Interviewer: How does a small helical binder grip a surface where greasy side chains lie among charged ones? The target is the Stage 0 sporulation protein A homolog from Eubacteriales.

Target sequence: MFGTRIVIADTDAVYRRSLREAFRHADYLVVGEATDARILLQMIFQADPHVVVMDPHIPGSEGIDITGIIDEHRVAPVVAIVSQVRREIEDLARLPGVYGVLLKPLHDGTVRPVIETALANFDRAMKLEKELKEVRQELENRKIVERAKGILMERKKMTEREAYKHIQKMSMDKCVTLVKVARELIRYYQQGG

Starting 63-residue minibinder: MDEARELFRRTAREARERYRRGEDIRPVFASVDPRPFEDSPRLGEAFRAFMPAALEAQDARRR

Here is the predicted structure of the unmutated complex.
């Protein structure tokens, strides 16, 4: 499996042919084509593409949220196909899931820069999202441990340091994480203990 | 919000993995609790578009 895999969605058969030729010359692989939103979503699921190159106004899109639906999948960035109307470009660039724009008519020199930039920015966005999720989980875990410490301080009359040491000892004795011990303590004392 | 998004992405990932292995994906969708989507219409819409597309891909692969 070499090369970037692309799914194309546009009702304009002449333009799709131009895209296929340009992508082939750039060593990209077209793995699916669609002329409406339903077929597009099917192709994305089936082919697992690296990039979706699409007219955001294809039939079945009901206006606009199709790129947002694709974005929620976190499978691939969308590169939007747009006419040369300047206002349309600005609107499309702000759509969720859109990481690049290709113009009608196609200019061969823009294909690879647009696709590669979209891929790079999508990868970076995914890495940042993963890092944010990890930080949020760590913060939540800390909040849970702090809650358990507070319960021990109130119910067992421990100092903060004693409560933390108690949780640490339970974690080591049971070979489980601090947060797991903390959750058990919270549950136990919520049940009257 | 986060619960619906996690449910959607977990469901999509599991369905895609099963599809790639040639396994039936219907059980993945049958086990989905729809309640988190009630609080997130956008993710609910995404799920309702995704599920038929995935099932159609499975049905079309073979016979």
């Amino acid at each position: 499996m070499f090369g970037t895999r692309i799914v194309i969605a546009d009702t304009d058969a002449v333009y799709r042919r131009s895209l296929r030729e340009a992508f082939r010359h750039a060593d990209y692989l077209v793995v699916g084509e669609a002329t409406d939103a339903r077929i597009l979503l099917q192709m994305i699921f089936q082919a697992d593409p690296h990039v979706v190159v699409m007219d955001p106004h294809i039939p079945g899109s009901e206006g606009i949220d199709i790129t947002g639906i694709i974005d929620e999948h976190r499978v691939a960035p969308v590169v939007a196909i747009v006419s040369q109307v300047r206002r349309e470009i600005e609107d499309l660039a702000r759509l969720p899931g859109v990481y690049g724009v290709l113009l009608k008519p196609l200019h061969d020199g823009t294909v690879r820069p647009v696709i590669e930039t979209a891929l790079a920015n999508f990868d970076r966005a995914m890495k940042l999202e993963k890092e944010l999720k990890e930080v949020r989980q760590e913060l939540e875990n800390r909040k849970i441990v702090e809650r358990a410490k507070g319960i021990l301080m109130e119910r067992k009359k421990m100092t903060e340091r004693e409560a933390y040491k108690h949780i640490q000892k339970m974690s080591m004795d049971k070979c489980v994480t601090l947060v797991k011990v903390a959750r058990e303590l919270i549950r136990y004392y919520q049940q009257g203990g | 919000m986060d619960e619906a998004r996690e449910l959607f992405r977990r469901t999509a990932r599991e369905a895609r993995e099963r599809y790639r292995r040639g396994e039936d994906i219907r059980p993945v969708f049958a086990s989905v609790d729809p309640r988190p989507f009630e609080d997130s219409p956008r993710l609910g819409e995404a799920f309702r578009a995704f599920m038929p597309a995935a099932l159609e891909a499975q049905d079309a692969r073979r016979r």

Designer: It has to cover the nonpolar groups without stranding the charges, here using its first and fourth helices. All the structures and outcomes we discuss are computed predictions about the interface, not measurements.

Interviewer: Take Q58N. The binder's Gln58, in helix 4, has no lasting contact with the target.

Designer: It is predicted to be neutral. Asn58 makes none either, so the starting design remains the running best.

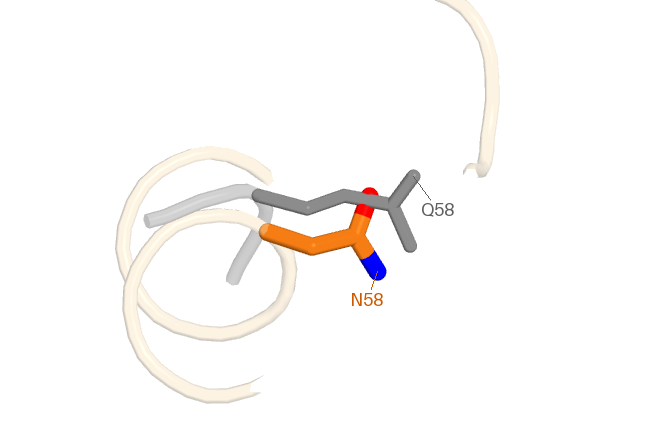
Q58N, with the old side chain gray and the new one orange; target residues, blue in these close-ups, are too distant to appear. Only one of the repeated predictions is pictured each time, with dashes for its possible hydrogen bonds; some don't hold up in repeat predictions, and the text doesn't count them.

Interviewer: What about F50V? Phe50, in helix 4, rests against the target's Phe45 and His73.

Designer: Expected affinity hardly moves. Val50 keeps target His73 but loses Phe45, while binder Glu45 gains contact with target Ile69, perhaps compensating. Phe50 stays.

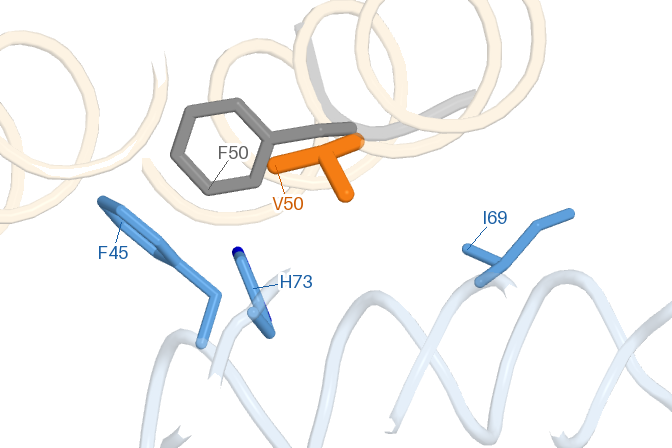
F50V with target Phe45, Ile69 and His73.

Interviewer: R16A shortens a helix 1 residue that only grazes target Phe45, Asp48, His73 and Val75.

Designer: The model sees no real difference. Ala16 just brushes target Phe45, and the arginine's glancing contacts apparently add little here. The mutation is not kept.

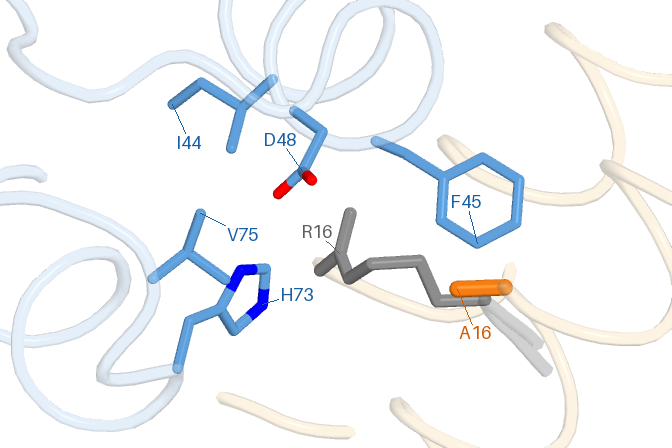
R16A with target Ile44, Phe45, Asp48, His73 and Val75.

Interviewer: E45R reverses a charge in helix 4, where binder Glu45 skims target Asp65 and Ile69.

Designer: That should leave affinity unchanged, by the model. Arg45 finds no stable partner, so Glu45 remains.

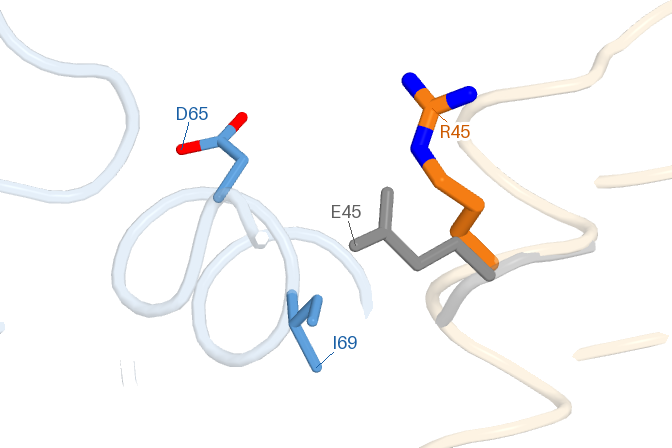
E45R with target Asp65 and Ile69.

Interviewer: And E56D? Glu56, also in helix 4, forms a salt bridge with target Arg38.

Designer: The prediction is neutral. Asp56 preserves the bridge and touches target Gln42, so a shorter acid seems to suffice. We still have the starting design.

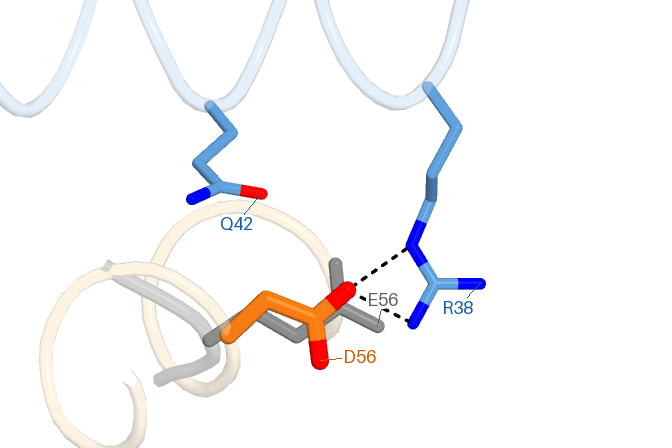
E56D with target Arg38 and Gln42.

Interviewer: In helix 1, Phe8 lies against target Glu72 and His73. What does F8M do?

Designer: It is expected to enhance affinity and becomes the running best. Met8 touches the same residues, and the backbone of binder Ala46 gains a hydrogen bond to target His73. A flexible side chain may let the helices settle better than a rigid ring does.

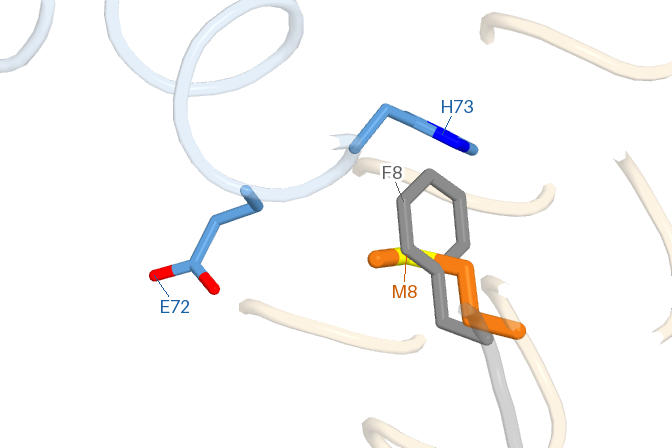
F8M with target Glu72 and His73.

Interviewer: A12M lengthens a helix 1 side chain that scarcely reaches target Phe45 and His73.

Designer: This candidate is more likely to bind, by the model, so the running best now carries F8M+A12M. Met12 lies against both rings, probably filling space that alanine leaves empty. Binder Arg5 takes over from Arg9 in hydrogen bonding to the target's Glu72 backbone. The gain comes despite Met8 leaving that glutamate and binder Glu6 losing its salt bridge to target Lys133.

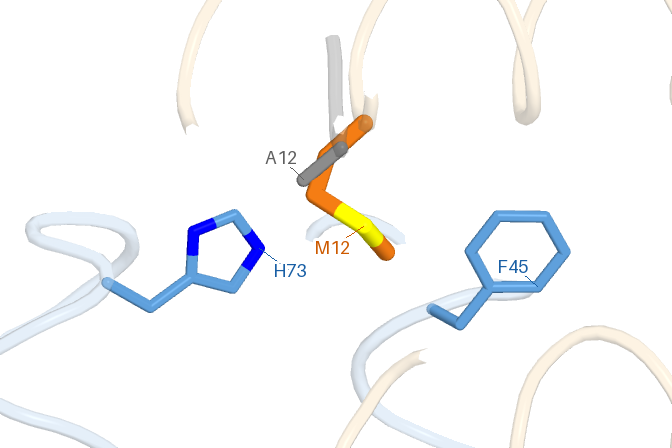
A12M with target Phe45 and His73.

Interviewer: Met8 now touches target His73. How does M8R fare?

Designer: It is predicted to be strongly deleterious and is dropped. Arg8 keeps target His73 and hydrogen bonds to the Glu72 backbone, but binder Arg5 loses that same bond and its contact with target Arg74. Binder Arg42 also comes off target Glu72. Another positive charge here plausibly disrupts the arginines already in place.

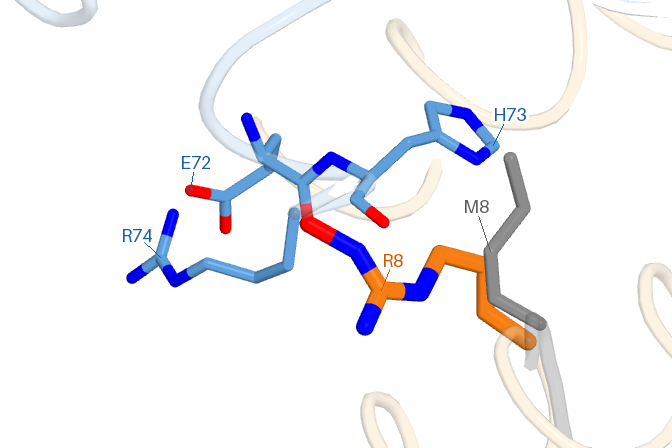
M8R with target Glu72, His73 and Arg74.

Interviewer: Y19F removes a hydroxyl in helix 1. Tyr19 sits against target Phe45 and Gln46, hydrogen bonding to the latter.

Designer: No appreciable change in affinity is predicted. Phe19 loses the bond but keeps both packing contacts, suggesting that the ring matters more than the hydroxyl. Tyr19 stays.

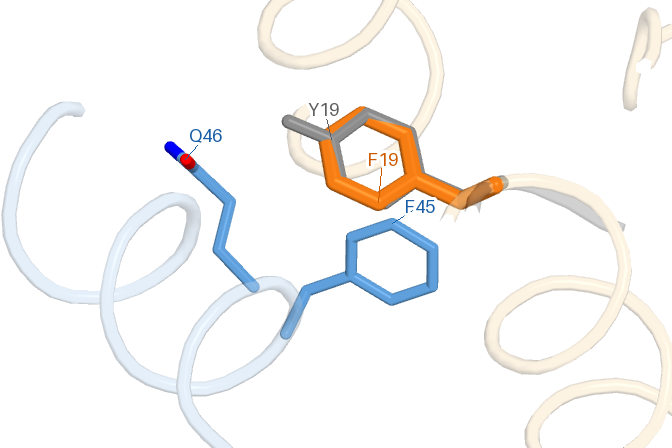
Y19F with target Phe45 and Gln46.

Interviewer: Does E45R behave differently now that binder Glu45 leans on target Ile69?

Designer: It again comes out neutral in the model. Arg45 forms a salt bridge with target Asp65, but binder Arg42 loses its own. One bridge seems simply to replace another, and the mutation is set aside.

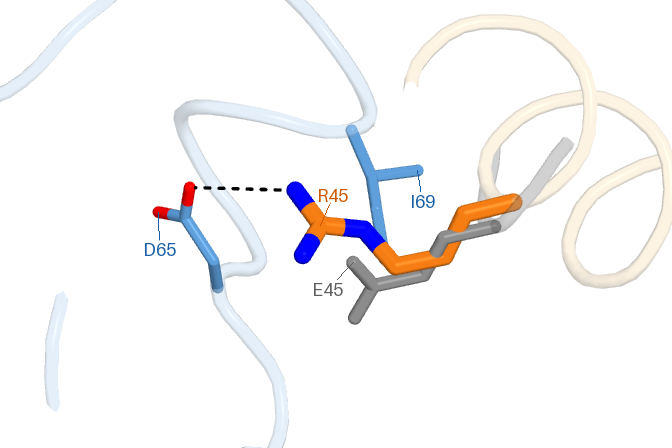
E45R with target Asp65 and Ile69.

Interviewer: Consider L43V. Leu43, in helix 4, contacts target Glu72.

Designer: Predicted affinity holds steady. Val43 hardly reaches the glutamate, so that contact is probably minor. The running best is unchanged.

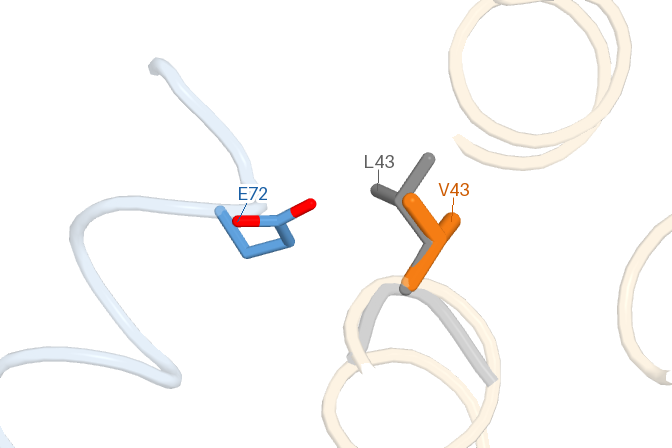
L43V with target Glu72.

Interviewer: M12L swaps one nonpolar residue for another, where Met12 meets target Phe45 and His73.

Designer: It is expected to reduce affinity, so Met12 stays. Leu12 touches both rings, and some polar contacts appear elsewhere, but binder Glu45 and Phe50 lose target Ile69 and Ile70, respectively. The branched side chain may shift how helix 4 sits.

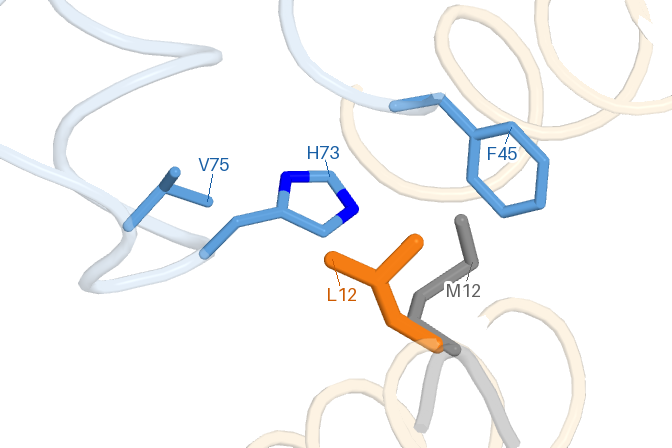
M12L with target Phe45, His73 and Val75.

Interviewer: What of E56D in this background? Glu56 pairs with target Arg38 and now also touches and hydrogen bonds to Gln42.

Designer: Once more the predicted effect is neutral. Asp56 gives up the hydrogen bond but retains the salt bridge, which looks like the more important interaction. Glu56 remains.

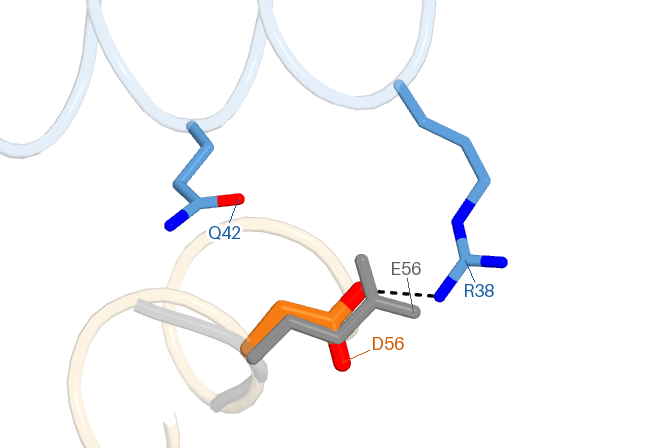
E56D with target Arg38 and Gln42.

Interviewer: Y19H changes the ring that lies against target Phe45 and Gln46.

Designer: The candidate is less likely to bind, by the model, and is not kept. His19 holds target Phe45 but loses Gln46. Salt bridges form elsewhere, yet helix 4 gives up contacts with target Ile69 and Ile70. Since phenylalanine is tolerated, the smaller, more polar ring is the probable cause.

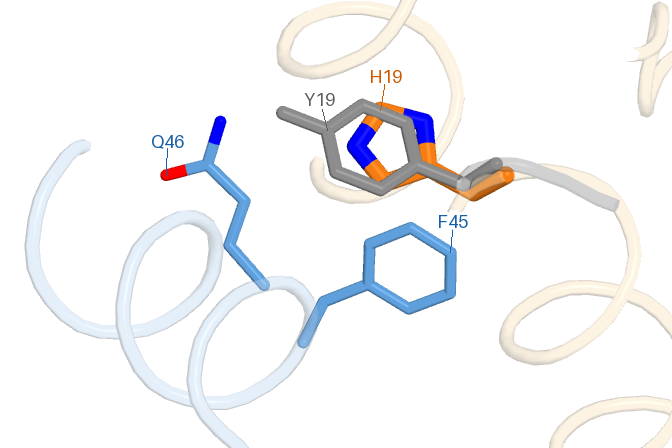
Y19H with target Phe45 and Gln46.

Interviewer: And R20I? Arg20, in helix 1, is at this point only fleetingly near target Gln46, Ala47 and Asp48.

Designer: Affinity is expected to stay about level. Ile20 makes no persistent contact. Binder Arg16 gains a hydrogen bond to the target's Gln46 backbone, while binder Arg42 loses its bridge to target Asp65. The position seems peripheral, and Arg20 stays.

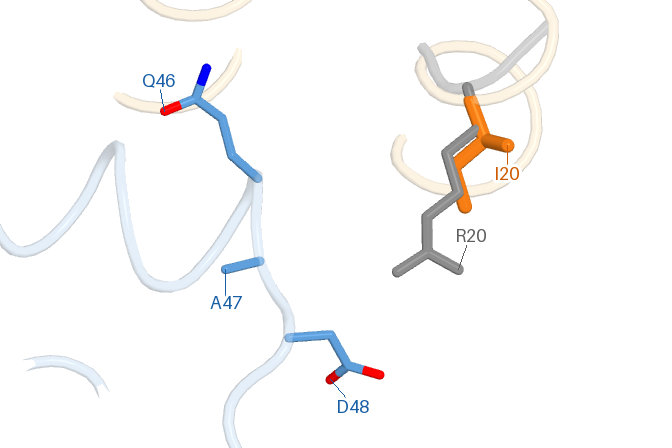
R20I with target Gln46, Ala47 and Asp48.

Interviewer: Phe50 now nestles among target Leu41, Ile44, Ile69, Ile70 and His73. What happens with F50S?

Designer: The model predicts a deleterious effect, so Phe50 is retained. Ser50 touches and hydrogen bonds to target His73 but abandons the aliphatic residues. A small polar group probably leaves that patch poorly covered. Valine, tolerated in the starting design, is at least nonpolar.

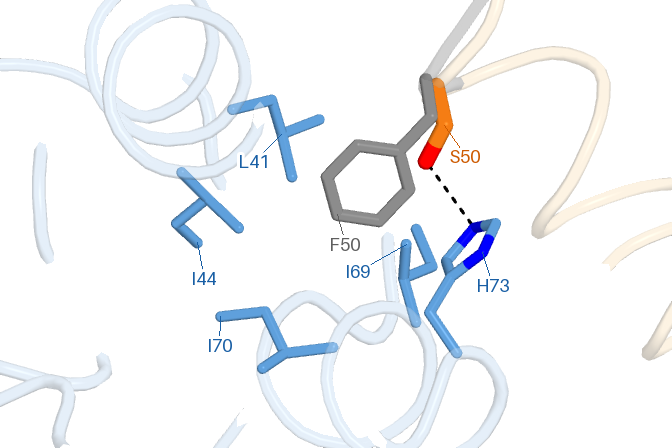
F50S with target Leu41, Ile44, Ile69, Ile70 and His73.

Interviewer: E56T removes the charge from Glu56, the partner of target Arg38 and Gln42.

Designer: A reduction in affinity is expected, and the running best stands. Thr56 still touches target Gln42 but makes neither the salt bridge nor the hydrogen bond. Aspartate also lacks that hydrogen bond, so the missing charge is the likelier explanation.

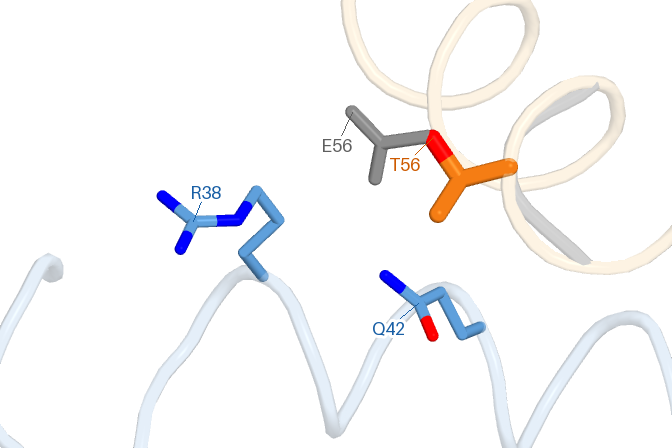
E56T with target Arg38 and Gln42.

Interviewer: E56K puts a positive charge in place of that same partner of target Arg38 and Gln42.

Designer: Binding becomes less likely, by the model, and Glu56 stays. Lys56 merely grazes target Gln42 and cannot pair with Arg38, which may repel it. That fits a preference for an acid here.

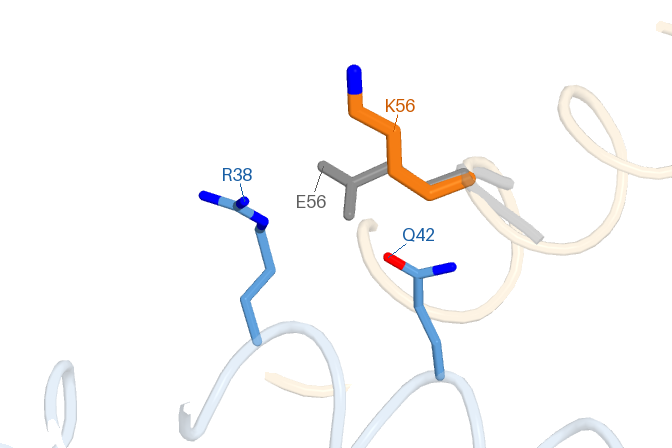
E56K with target Arg38 and Gln42.

Interviewer: Which design comes out best overall?

Designer: The one carrying F8M+A12M, which has a confidently predicted interface and is expected to bind better than the starting design.

Its sequence: MDEARELMRRTMREARERYRRGEDIRPVFASVDPRPFEDSPRLGEAFRAFMPAALEAQDARRR

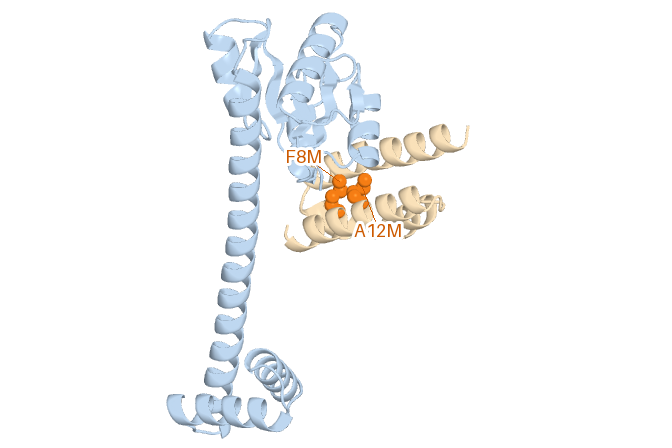
The final complex, with the target pale blue, the binder pale orange and the changed side chains, Met8 and Met12, as orange spheres.

Interviewer: So what does this target want from a binder?

Designer: The predictions favor nonpolar coverage around the target's Phe45, His73 and neighboring aliphatic residues. On the binder, that means flexible methionines at 8 and 12, a tyrosine or phenylalanine ring at 19, and a nonpolar residue at 50, where phenylalanine spans the patch. They also favor an acid of either length at 56, facing target Arg38. Binder Arg5 and Arg42 pair with target acids in the final model, though neither is mutated in these candidates.

The substitutions tried at binder positions 16, 20, 43, 45 and 58 make little predicted difference. The ones to avoid, by the model, are leucine at 12, histidine at 19, serine at 50, threonine or lysine at 56 and, above all, arginine at 8.